Mutating a minibinder against a TPM domain-containing protein

The starting design is a 64-residue minibinder that sets three strands and a helix against its target, a TPM domain-containing protein. All structures and binding effects described here are computed rather than measured.

Target sequence: MADRAFGIAPALQRPIADITGTLGGFAQRRAANVIEKVERRFPQLSIAAVLMEVPAQAPLVAYAFWLFNRGSLSSAVAKGGENRLVMLLIDSNSDRAIAMVGYGLEPFMQERHLQSCLQAAEQPLRRRRYAQAIESFARELDRQLVELCRLVPKQFGLVDEALWLNAGAAGDGALGMAENRY

Starting binder: RIKYRRLIFLIVPKSDVDFDNLEELVDLAIEIFDDSSDDEGYTYNFLEYHDSDDYVTFYFERVR

Co-folded model of the target and the binder:
Amino acid sequence: MADRAFGIAPALQRPIADITGTLGGFAQRRAANVIEKVERRFPQLSIAAVLMEVPAQAPLVAYAFWLFNRGSLSSAVAKGGENRLVMLLIDSNSDRAIAMVGYGLEPFMQERHLQSCLQAAEQPLRRRRYAQAIESFARELDRQLVELCRLVPKQFGLVDEALWLNAGAAGDGALGMAENRY
Amino acid sequence: RIKYRRLIFLIVPKSDVDFDNLEELVDLAIEIFDDSSDDEGYTYNFLEYHDSDDYVTFYFERVR
Repeated sequence: MADRAFGIAPALQRPIADITGTLGGFAQRRAANVIEKVERRFPQLSIAAVLMEVPAQAPLVAYAFWLFNRGSLSSAVAKGGENRLVMLLIDSNSDRAIAMVGYGLEPFMQERHLQSCLQAAEQPLRRRRYAQAIESFARELDRQLVELCRLVPKQFGLVDEALWLNAGAAGDGALGMAENRY
Repeated sequence: RIKYRRLIFLIVPKSDVDFDNLEELVDLAIEIFDDSSDDEGYTYNFLEYHDSDDYVTFYFERVR
């Protein structure tokens, strides 16, 4: 069973699981609001950010892989019966971040999209601003998904007029009112 | 959708990757998952990695 040094995976919650308990309430709420906005804009995906001290005996790659594939996050976010999770893992011991994408998103998401998100989080991470790193990751993810929706709308399977208009409405209330007249 | 591939990818800063021990790292990750998993009949195979300027992306597939 779980006699490995990893133990039993912590009970994780979306959108942010601060296992360290060190995030400020305002900063955590702001970052969570960005994640929730992305999920409203793109309801077929789920985003989880995990901030923790990764065990020293566990290479970060191995720990992130193990954590992502435990059932608790997948079962909590199954949309359409597939794993459609984007997980950001921040190790507060090394101030480094890893992103994982579930198999339900593989037709839509490519490595370059997630690399851009990690790049957006690099400066906050260097300053140990973990909530800001989560926020920057999520804002860049939103930007990447909007660009994907405009370039290859059929690949999302949920890209219809209403979903696309909701993505625009998040940035413009007047646009939302115009969509409601249609 | 991809019922039998079930591809997962993991993106790691290149500075966190020891390329001299890459195969051992991915084998360890899968072994740790299998050793600690209650998942019925599933494991993961490592497929490949892609090396970019700042990141390495690891690709796994879920198998029975």

The binder's first strand pairs backbone to backbone with the target at Ala99, Val101 and Tyr103. Its helix lies along the target's surface from Pro59 to Arg70, and its third strand reaches the target helix bearing Glu111, Gln115 and Leu118. Each candidate is made from the best design so far, called the parent.

Ser36, in the binder's helix, hydrogen-bonds to the target's Trp66 and Arg70. Would S36D outcompete the parent for the target? Plausibly not; the predictions are evenly matched, and the parent stays. Aspartate keeps both bonds and rests against Arg70, apparently filling much the same role as serine.

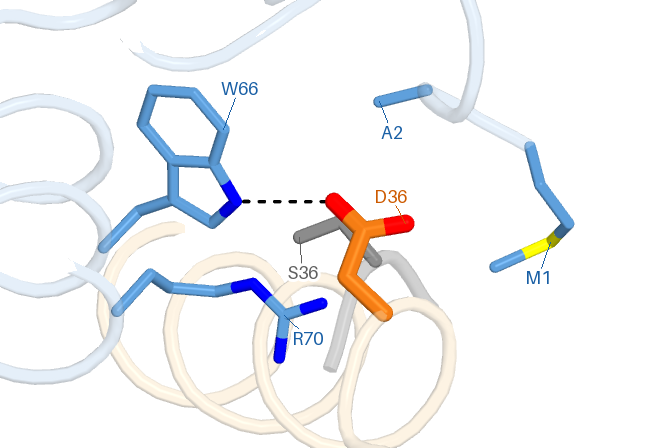
S36D is shown with target Met1, Ala2, Trp66 and Arg70, the old side chain gray, the new one orange and target residues blue. Only one of the repeated predictions is pictured each time, with dashes for its possible hydrogen bonds; the text counts only contacts that most of the models share.

The binder's first-strand Phe9 touches target Val101, Met109, Gln110, Glu111 and Leu114, and its helical Leu25 touches target Pro59 and Val61. Its third-strand Tyr55 lies on target Gln115, Leu118 and Gln119, hydrogen-bonding to Gln119 and Glu122. Where does F9K+L25I+Y55F stand relative to the parent? Far ahead in predicted binding, and it becomes the parent. Lys9 keeps the strand pairing, forms a salt bridge with target Glu106 and bonds to the backbone of target Met109. Ile25 and Phe55 retain the old packing, though Phe55 loses the hydrogen bonds. A positive charge in this acidic neighborhood may explain the gain, but no mutation is tested alone.

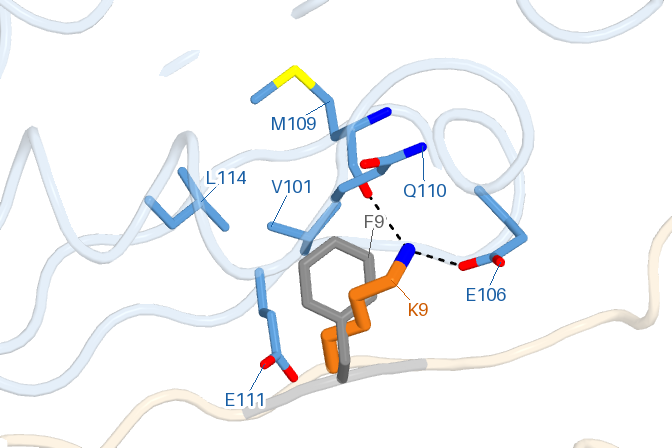
F9K is shown with target Val101, Glu106, Met109 and Glu111.

In this parent, binder Ser36 hydrogen-bonds to target Arg70. Does S36M strengthen, weaken or preserve binding? It weakens it greatly, by the computed estimate, and is dropped. The candidate cannot be placed reliably on the target, so contacts offer no explanation. Since aspartate is tolerated, the site may prefer a short polar side chain to a long hydrophobic one.

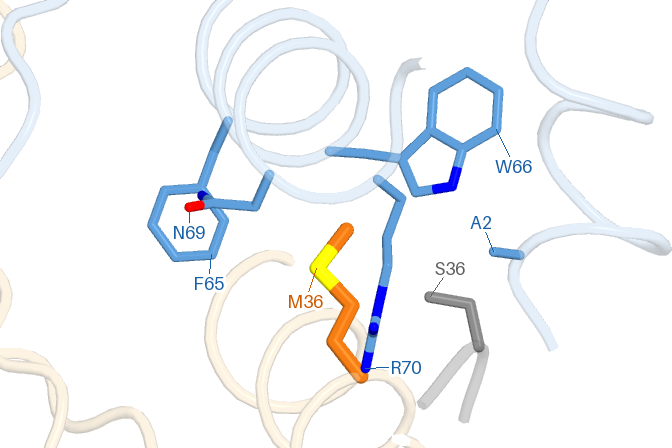
S36M is overlaid on the parent's pose near target Trp66, Asn69 and Arg70.

Leu7, on the binder's first strand, leans on target Glu106. Is L7F a poorer binder than the parent? No, it is predicted to be equivalent, and leucine stays. The ring meets the same glutamate, so its extra bulk seems to add little.

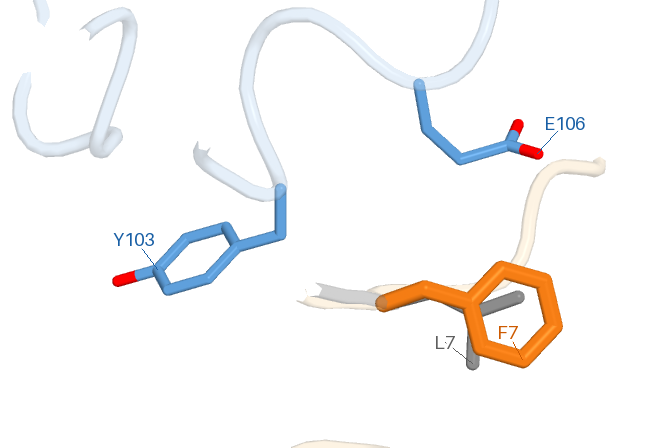
L7F is shown beside target Tyr103 and Glu106.

Farther along that strand, Pro13 only grazes target Ala97. What happens to binding with P13F? It is predicted to go up, and the mutation is kept. Phe13 reaches target Leu118 and Glu122, while binder Ile11 gains contact with target Gln115. The ring probably helps by covering helix surface that proline cannot reach.

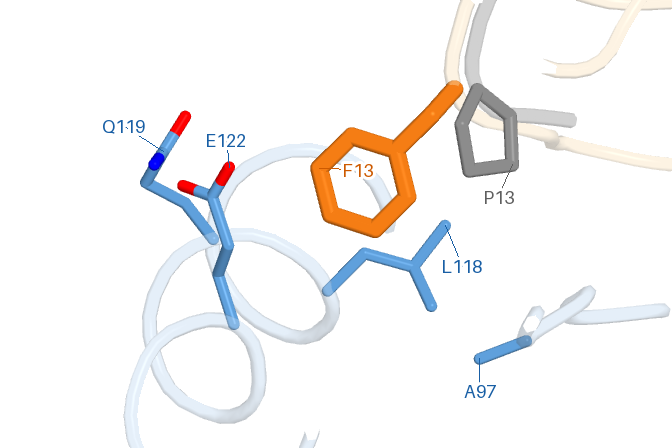
P13F is shown with target Ala97, Leu118, Gln119 and Glu122.

The binder's first-strand Arg6 forms a salt bridge with target Glu82 and touches target Tyr103, while its Ser36 contacts target Arg70. Is it true that R6K+S36D would impair recognition? No, predicted recognition holds steady, and the parent is unchanged. Lys6 keeps the Tyr103 contact but loses the bridge, and Asp36 forms one with Arg70. The loss and gain may cancel.

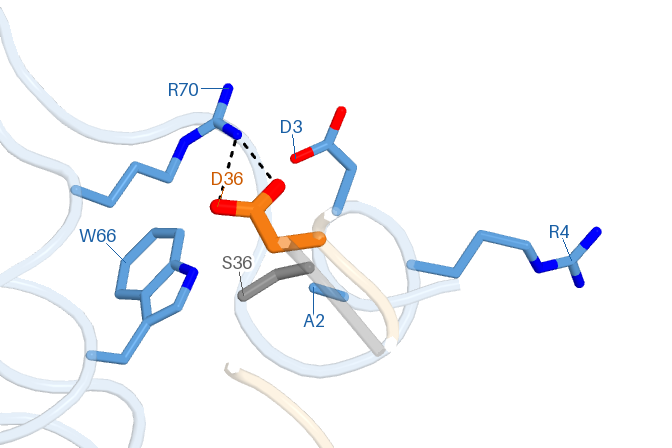
S36D is shown with target Ala2, Asp3, Trp66 and Arg70.

The binder thus still has Arg6 at target Glu82 and Tyr103, Leu7 at target Glu106, and Ser36 at target Arg70. Would R6K+L7I+S36D outcompete the parent? Yes, it is predicted to, and all three mutations carry forward. Ile7 still touches Glu106, Asp36 bonds to target Trp66 and Arg70, and binder Lys9 settles against target Val101, Glu106 and Glu111. Only L7I separates this candidate from the previous one, so it makes the difference in this background. Branched near the backbone, isoleucine suits strands and may steady the stretch carrying Lys9.

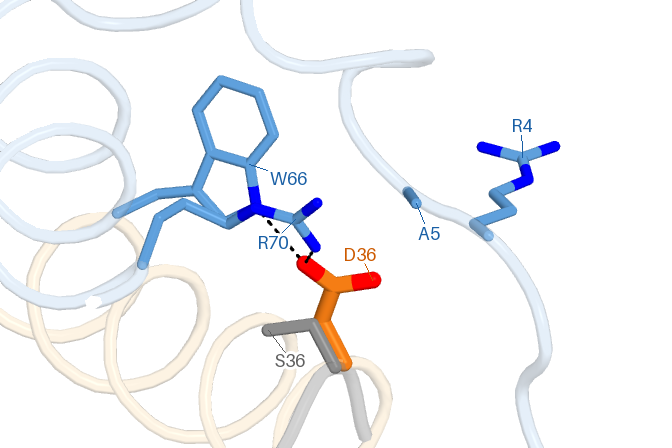
S36D is shown with target Arg4, Ala5, Trp66 and Arg70.

Tyr4, in a binder loop, rests on target Pro107. Where does Y4Q stand against the parent? Level in predicted binding, so it is not adopted. Gln4 makes no lasting contact with the target, which suggests that the ring's contact is worth little.

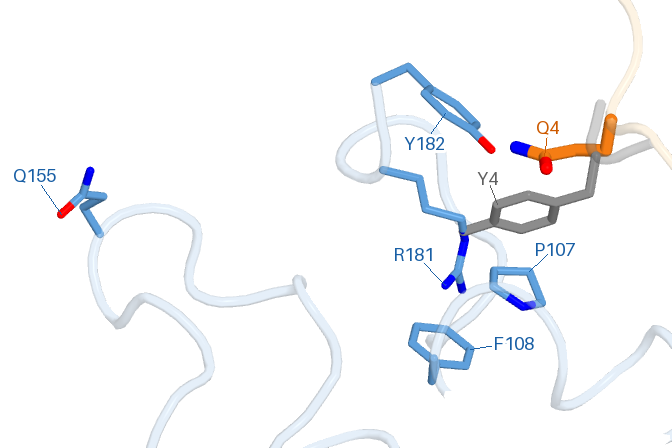
Y4Q is shown near target Pro107, Phe108 and Gln155.

Binder Phe13 covers target Leu118 and Glu122. The binder's helical Ala29 meets target Ala62 and Phe65, and its second-strand Tyr44 touches target Phe65 and hydrogen-bonds to target Asn69. What is the best estimate for F13Y+A29F+Y44M? Modelled binding weakens, and the parent stands. Tyr13 bonds to Glu122 and touches target Arg96 but leaves Leu118. Phe29 adds target Val61, and Met44 loses Asn69. The lost Leu118 and Asn69 contacts may outweigh the additions, though the mutations' effects cannot be separated.

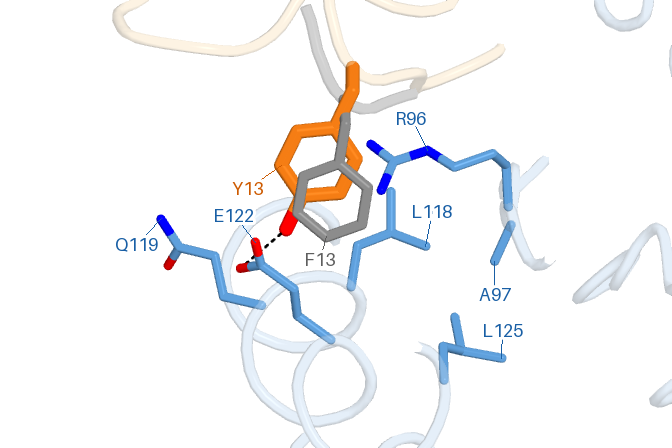
F13Y is shown with target Arg96, Leu118 and Glu122.

Binder Ile7 lies against target Glu106, and binder Phe13 against target Leu118 and Glu122. Is I7H+F13R a poorer binder than the parent? Yes, by prediction, and it is set aside. His7 pairs with the backbone of target Tyr103 and Arg13 forms a salt bridge with Glu122, but the binder shifts, position 13 leaves Leu118, and binder Lys9 loses packing. The new polar bonds apparently do not repay those losses.

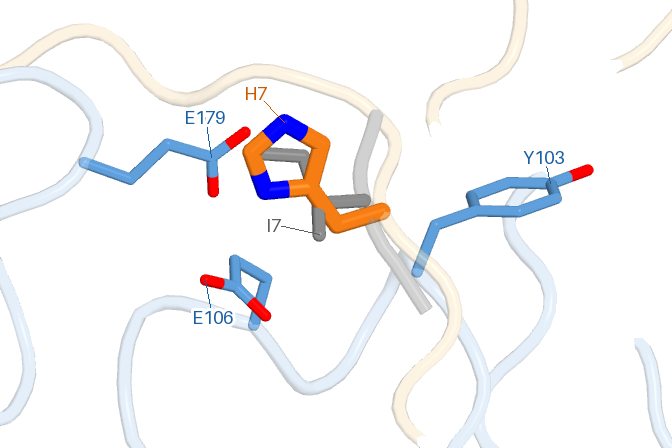
I7H is shown near target Tyr103 and Glu106, with the parent overlaid on the candidate's pose.

Leu28, in the binder's helix, sits on target Pro59. What happens to binding with L28Q? It is expected to stay put, and leucine remains. Gln28 scarcely reaches the proline, so this hydrophobic contact seems dispensable.

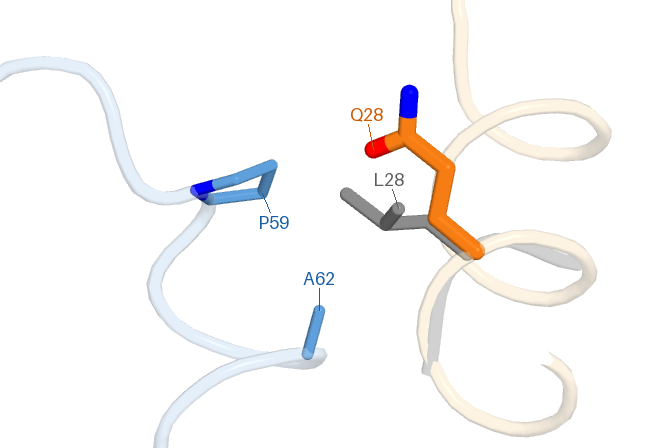
L28Q is shown beside target Pro59 and Ala62.

Binder Ile11 pairs with the backbone of target Ala99 and touches target Leu114, Gln115 and Leu118. The binder's loop residue Asp16 meets target Arg96, and its third-strand Phe60 meets target Phe65. Would I11T+D16H+F60Y impair recognition? Yes, predicted recognition suffers, and none is kept. All those contacts survive, and His16 adds a bond to the backbone of target Ala97, so the cause is not evident. One possibility is the cost of putting hydroxyl groups against hydrophobic surfaces.

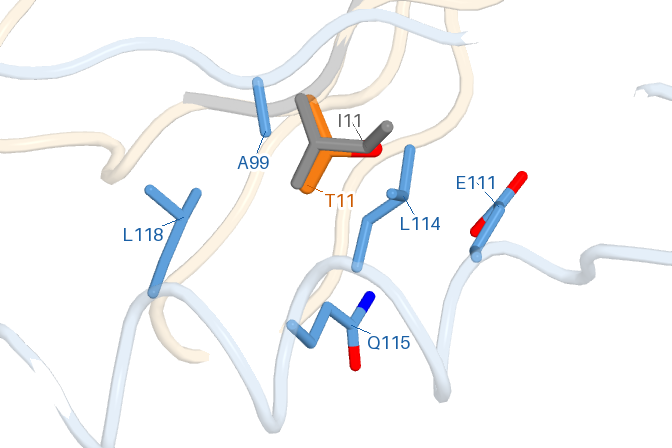
I11T is shown with target Ala99, Leu114, Gln115 and Leu118.

Thr57, on the binder's third strand, hydrogen-bonds to target Glu111, while binder Asp16 and Phe60 still meet target Arg96 and Phe65. Does D16Y+T57Q+F60Y strengthen, weaken or preserve binding? It weakens it sharply, by the computed estimate, and is discarded. No dependable bound arrangement emerges, leaving the cause open. Larger side chains at 16 or 57 might fit poorly, and F60Y is shared with the previous candidate.

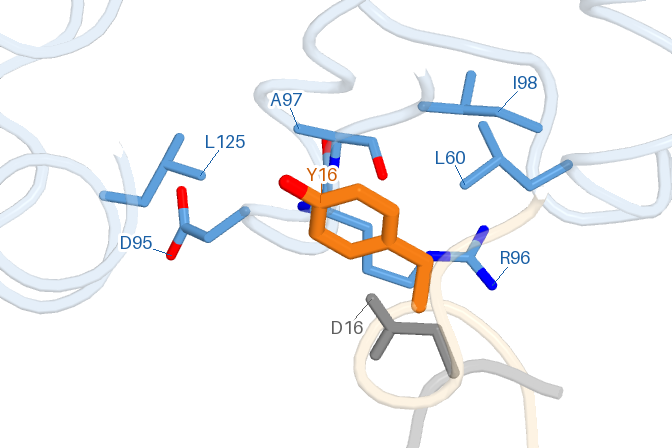
D16Y is overlaid on the parent's pose near target Arg96, Ala97 and Ile98.

Ile8, on the binder's first strand, nestles among target Phe65, Phe68, Gly102 and Tyr103. Would I8E outcompete the parent? Plausibly not; the two are predicted to bind about equally, and isoleucine stays. Glu8 leaves Phe65 but keeps the other neighbors and hydrogen-bonds to target Asn69. That polar partner may offset the cost of a charge among aromatic rings.

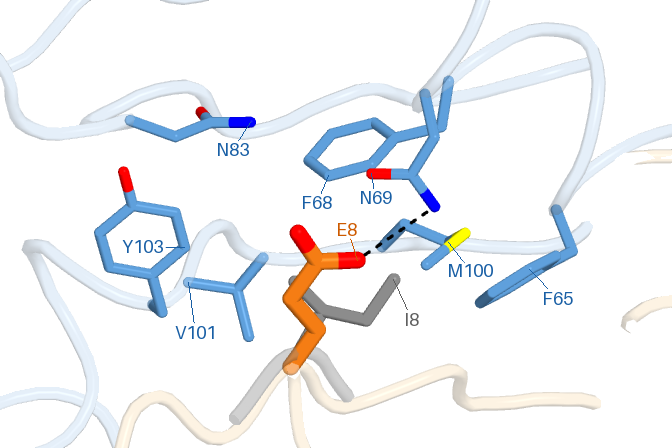
I8E is shown with target Phe65, Phe68, Asn69 and Tyr103.

The binder's helical Asp35 touches target Ala2, its Thr57 bonds to target Glu111, and its adjacent Phe58 lies on target Val61. Where does D35W+T57I+F58W stand? Far behind the parent in predicted binding, so it goes no further. Its placement is too uncertain for contacts to be read. Isoleucine lacks threonine's hydroxyl and the tryptophans may crowd the fit, but these are conjectures.

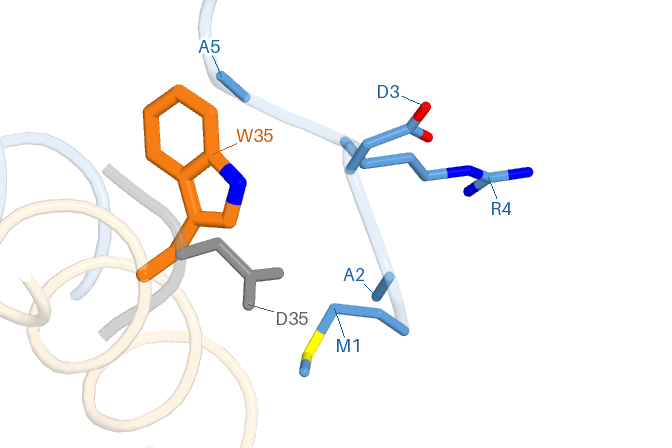
D35W is overlaid on the parent's pose near target Met1, Ala2 and Asp3.

Binder Tyr4 still rests on target Pro107. Is Y4D a poorer binder than the parent? No, it is modelled as equivalent, and the parent is retained. Like glutamine, aspartate finds no stable partner on the target, again suggesting that this loop position contributes little.

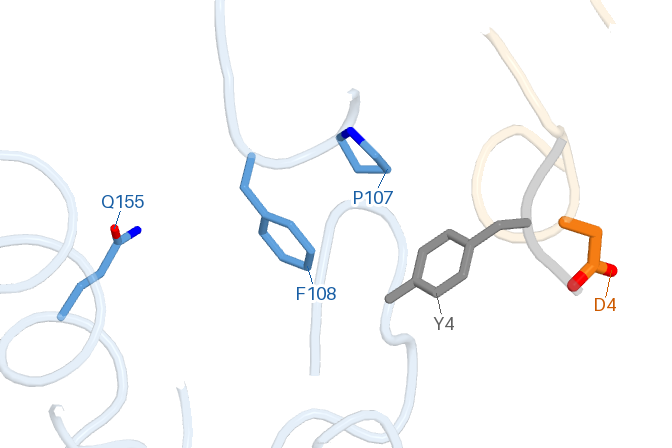
Y4D is shown near target Pro107, Phe108 and Gln155.

Besides Tyr4 on target Pro107, the binder has first-strand Leu10 on target Phe65, Ile98 and Met100, and Phe55 on target Gln115, Leu118 and Gln119. What happens to binding with Y4F+L10V+F55L? It is predicted to go down, and the candidate is dropped. Phe4 leaves Pro107, Val10 no longer reaches Phe65, and Leu55 keeps the same neighbors. Binder Asp54 also comes close to the like-charged target Glu122. Smaller side chains at 10 and 55 may fill the interface less well, though neither is tested alone.

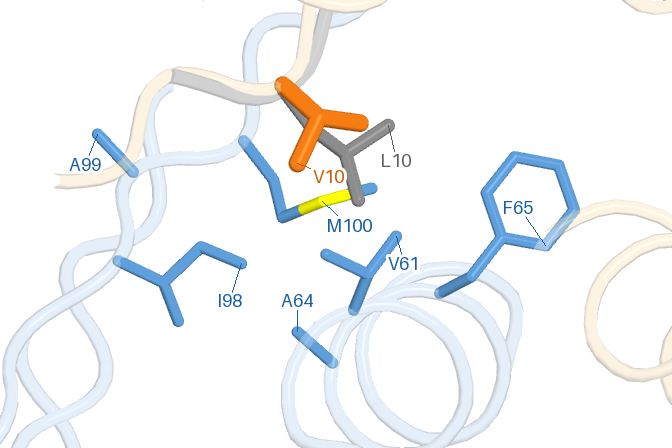
L10V is shown with target Val61, Phe65, Ile98 and Met100.

The binder's first-strand Val12 touches target Ile98, and its helical Phe33 touches target Phe65 and Asn69. Is it true that V12I+F33Y would impair recognition? No, predicted recognition improves, and both mutations are kept. Each residue retains its partners. Binder Leu10 trades Phe65 for target Val61, and binder Ile32 gains target Ala2. A subtly better fit is possible, but the contacts do not clearly explain the gain or assign it to either mutation.

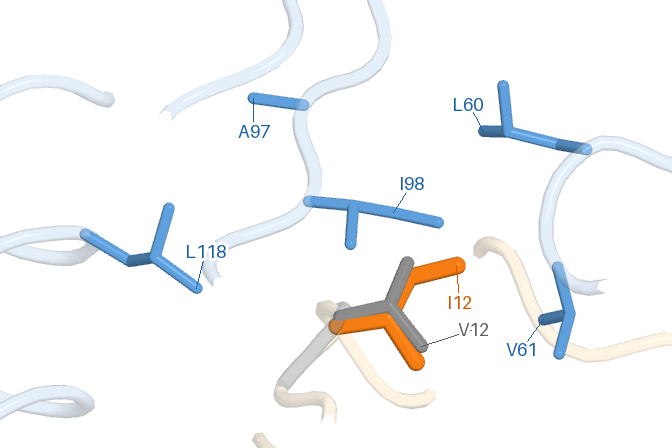
V12I is shown with target Leu60, Val61, Ala97 and Ile98.

This candidate is the best overall and is predicted to bind far better than the start. It carries R6K+L7I+F9K+V12I+P13F+L25I+F33Y+S36D+Y55F.

Final binder: RIKYRKIIKLIIFKSDVDFDNLEEIVDLAIEIYDDDSDDEGYTYNFLEYHDSDDFVTFYFERVR

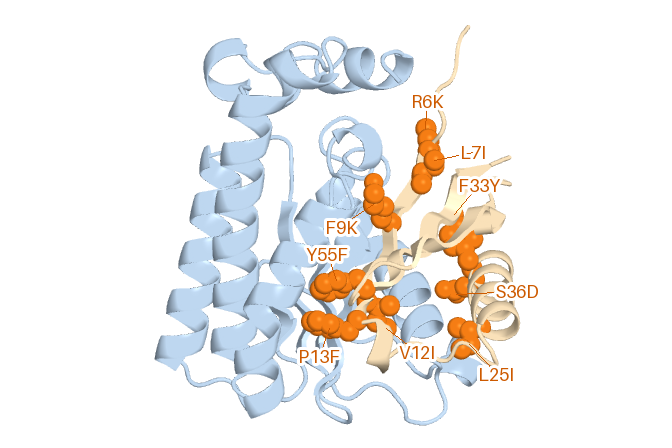
The final complex is shown with the target pale blue, the binder pale orange and side chains that differ from the start as orange spheres.

The predictions favor a binder whose first strand pairs with target Ala99 and Val101 and carries mostly hydrophobic side chains. The clearest evidence supports phenylalanine at 13, reaching target Leu118, and isoleucine at 7, alongside binder Lys6 and Asp36. Aliphatic residues at 10 to 12 cover target Ile98, Met100 and Leu114. Lysine at 9 complements target Glu106, though its gain is shared with binder Ile25 and Phe55, just as Ile12 shares its gain with Tyr33.

Elsewhere, the favored design surrounds target Phe65 with aromatic rings at 33, 44 and 60, offers target Trp66 and Arg70 a short polar residue at 36, and meets target Glu111 with His50, Thr57 and Tyr59. Binder positions 4, 8 and 28 tolerate the polar replacements tried. The predictions argue strongly against methionine at 36. With less certainty about individual causes, they also disfavor combinations that make 13 more polar, add hydroxyls at 11 and 60, shrink 10 and 55, or replace Thr57 while adding bulky aromatics.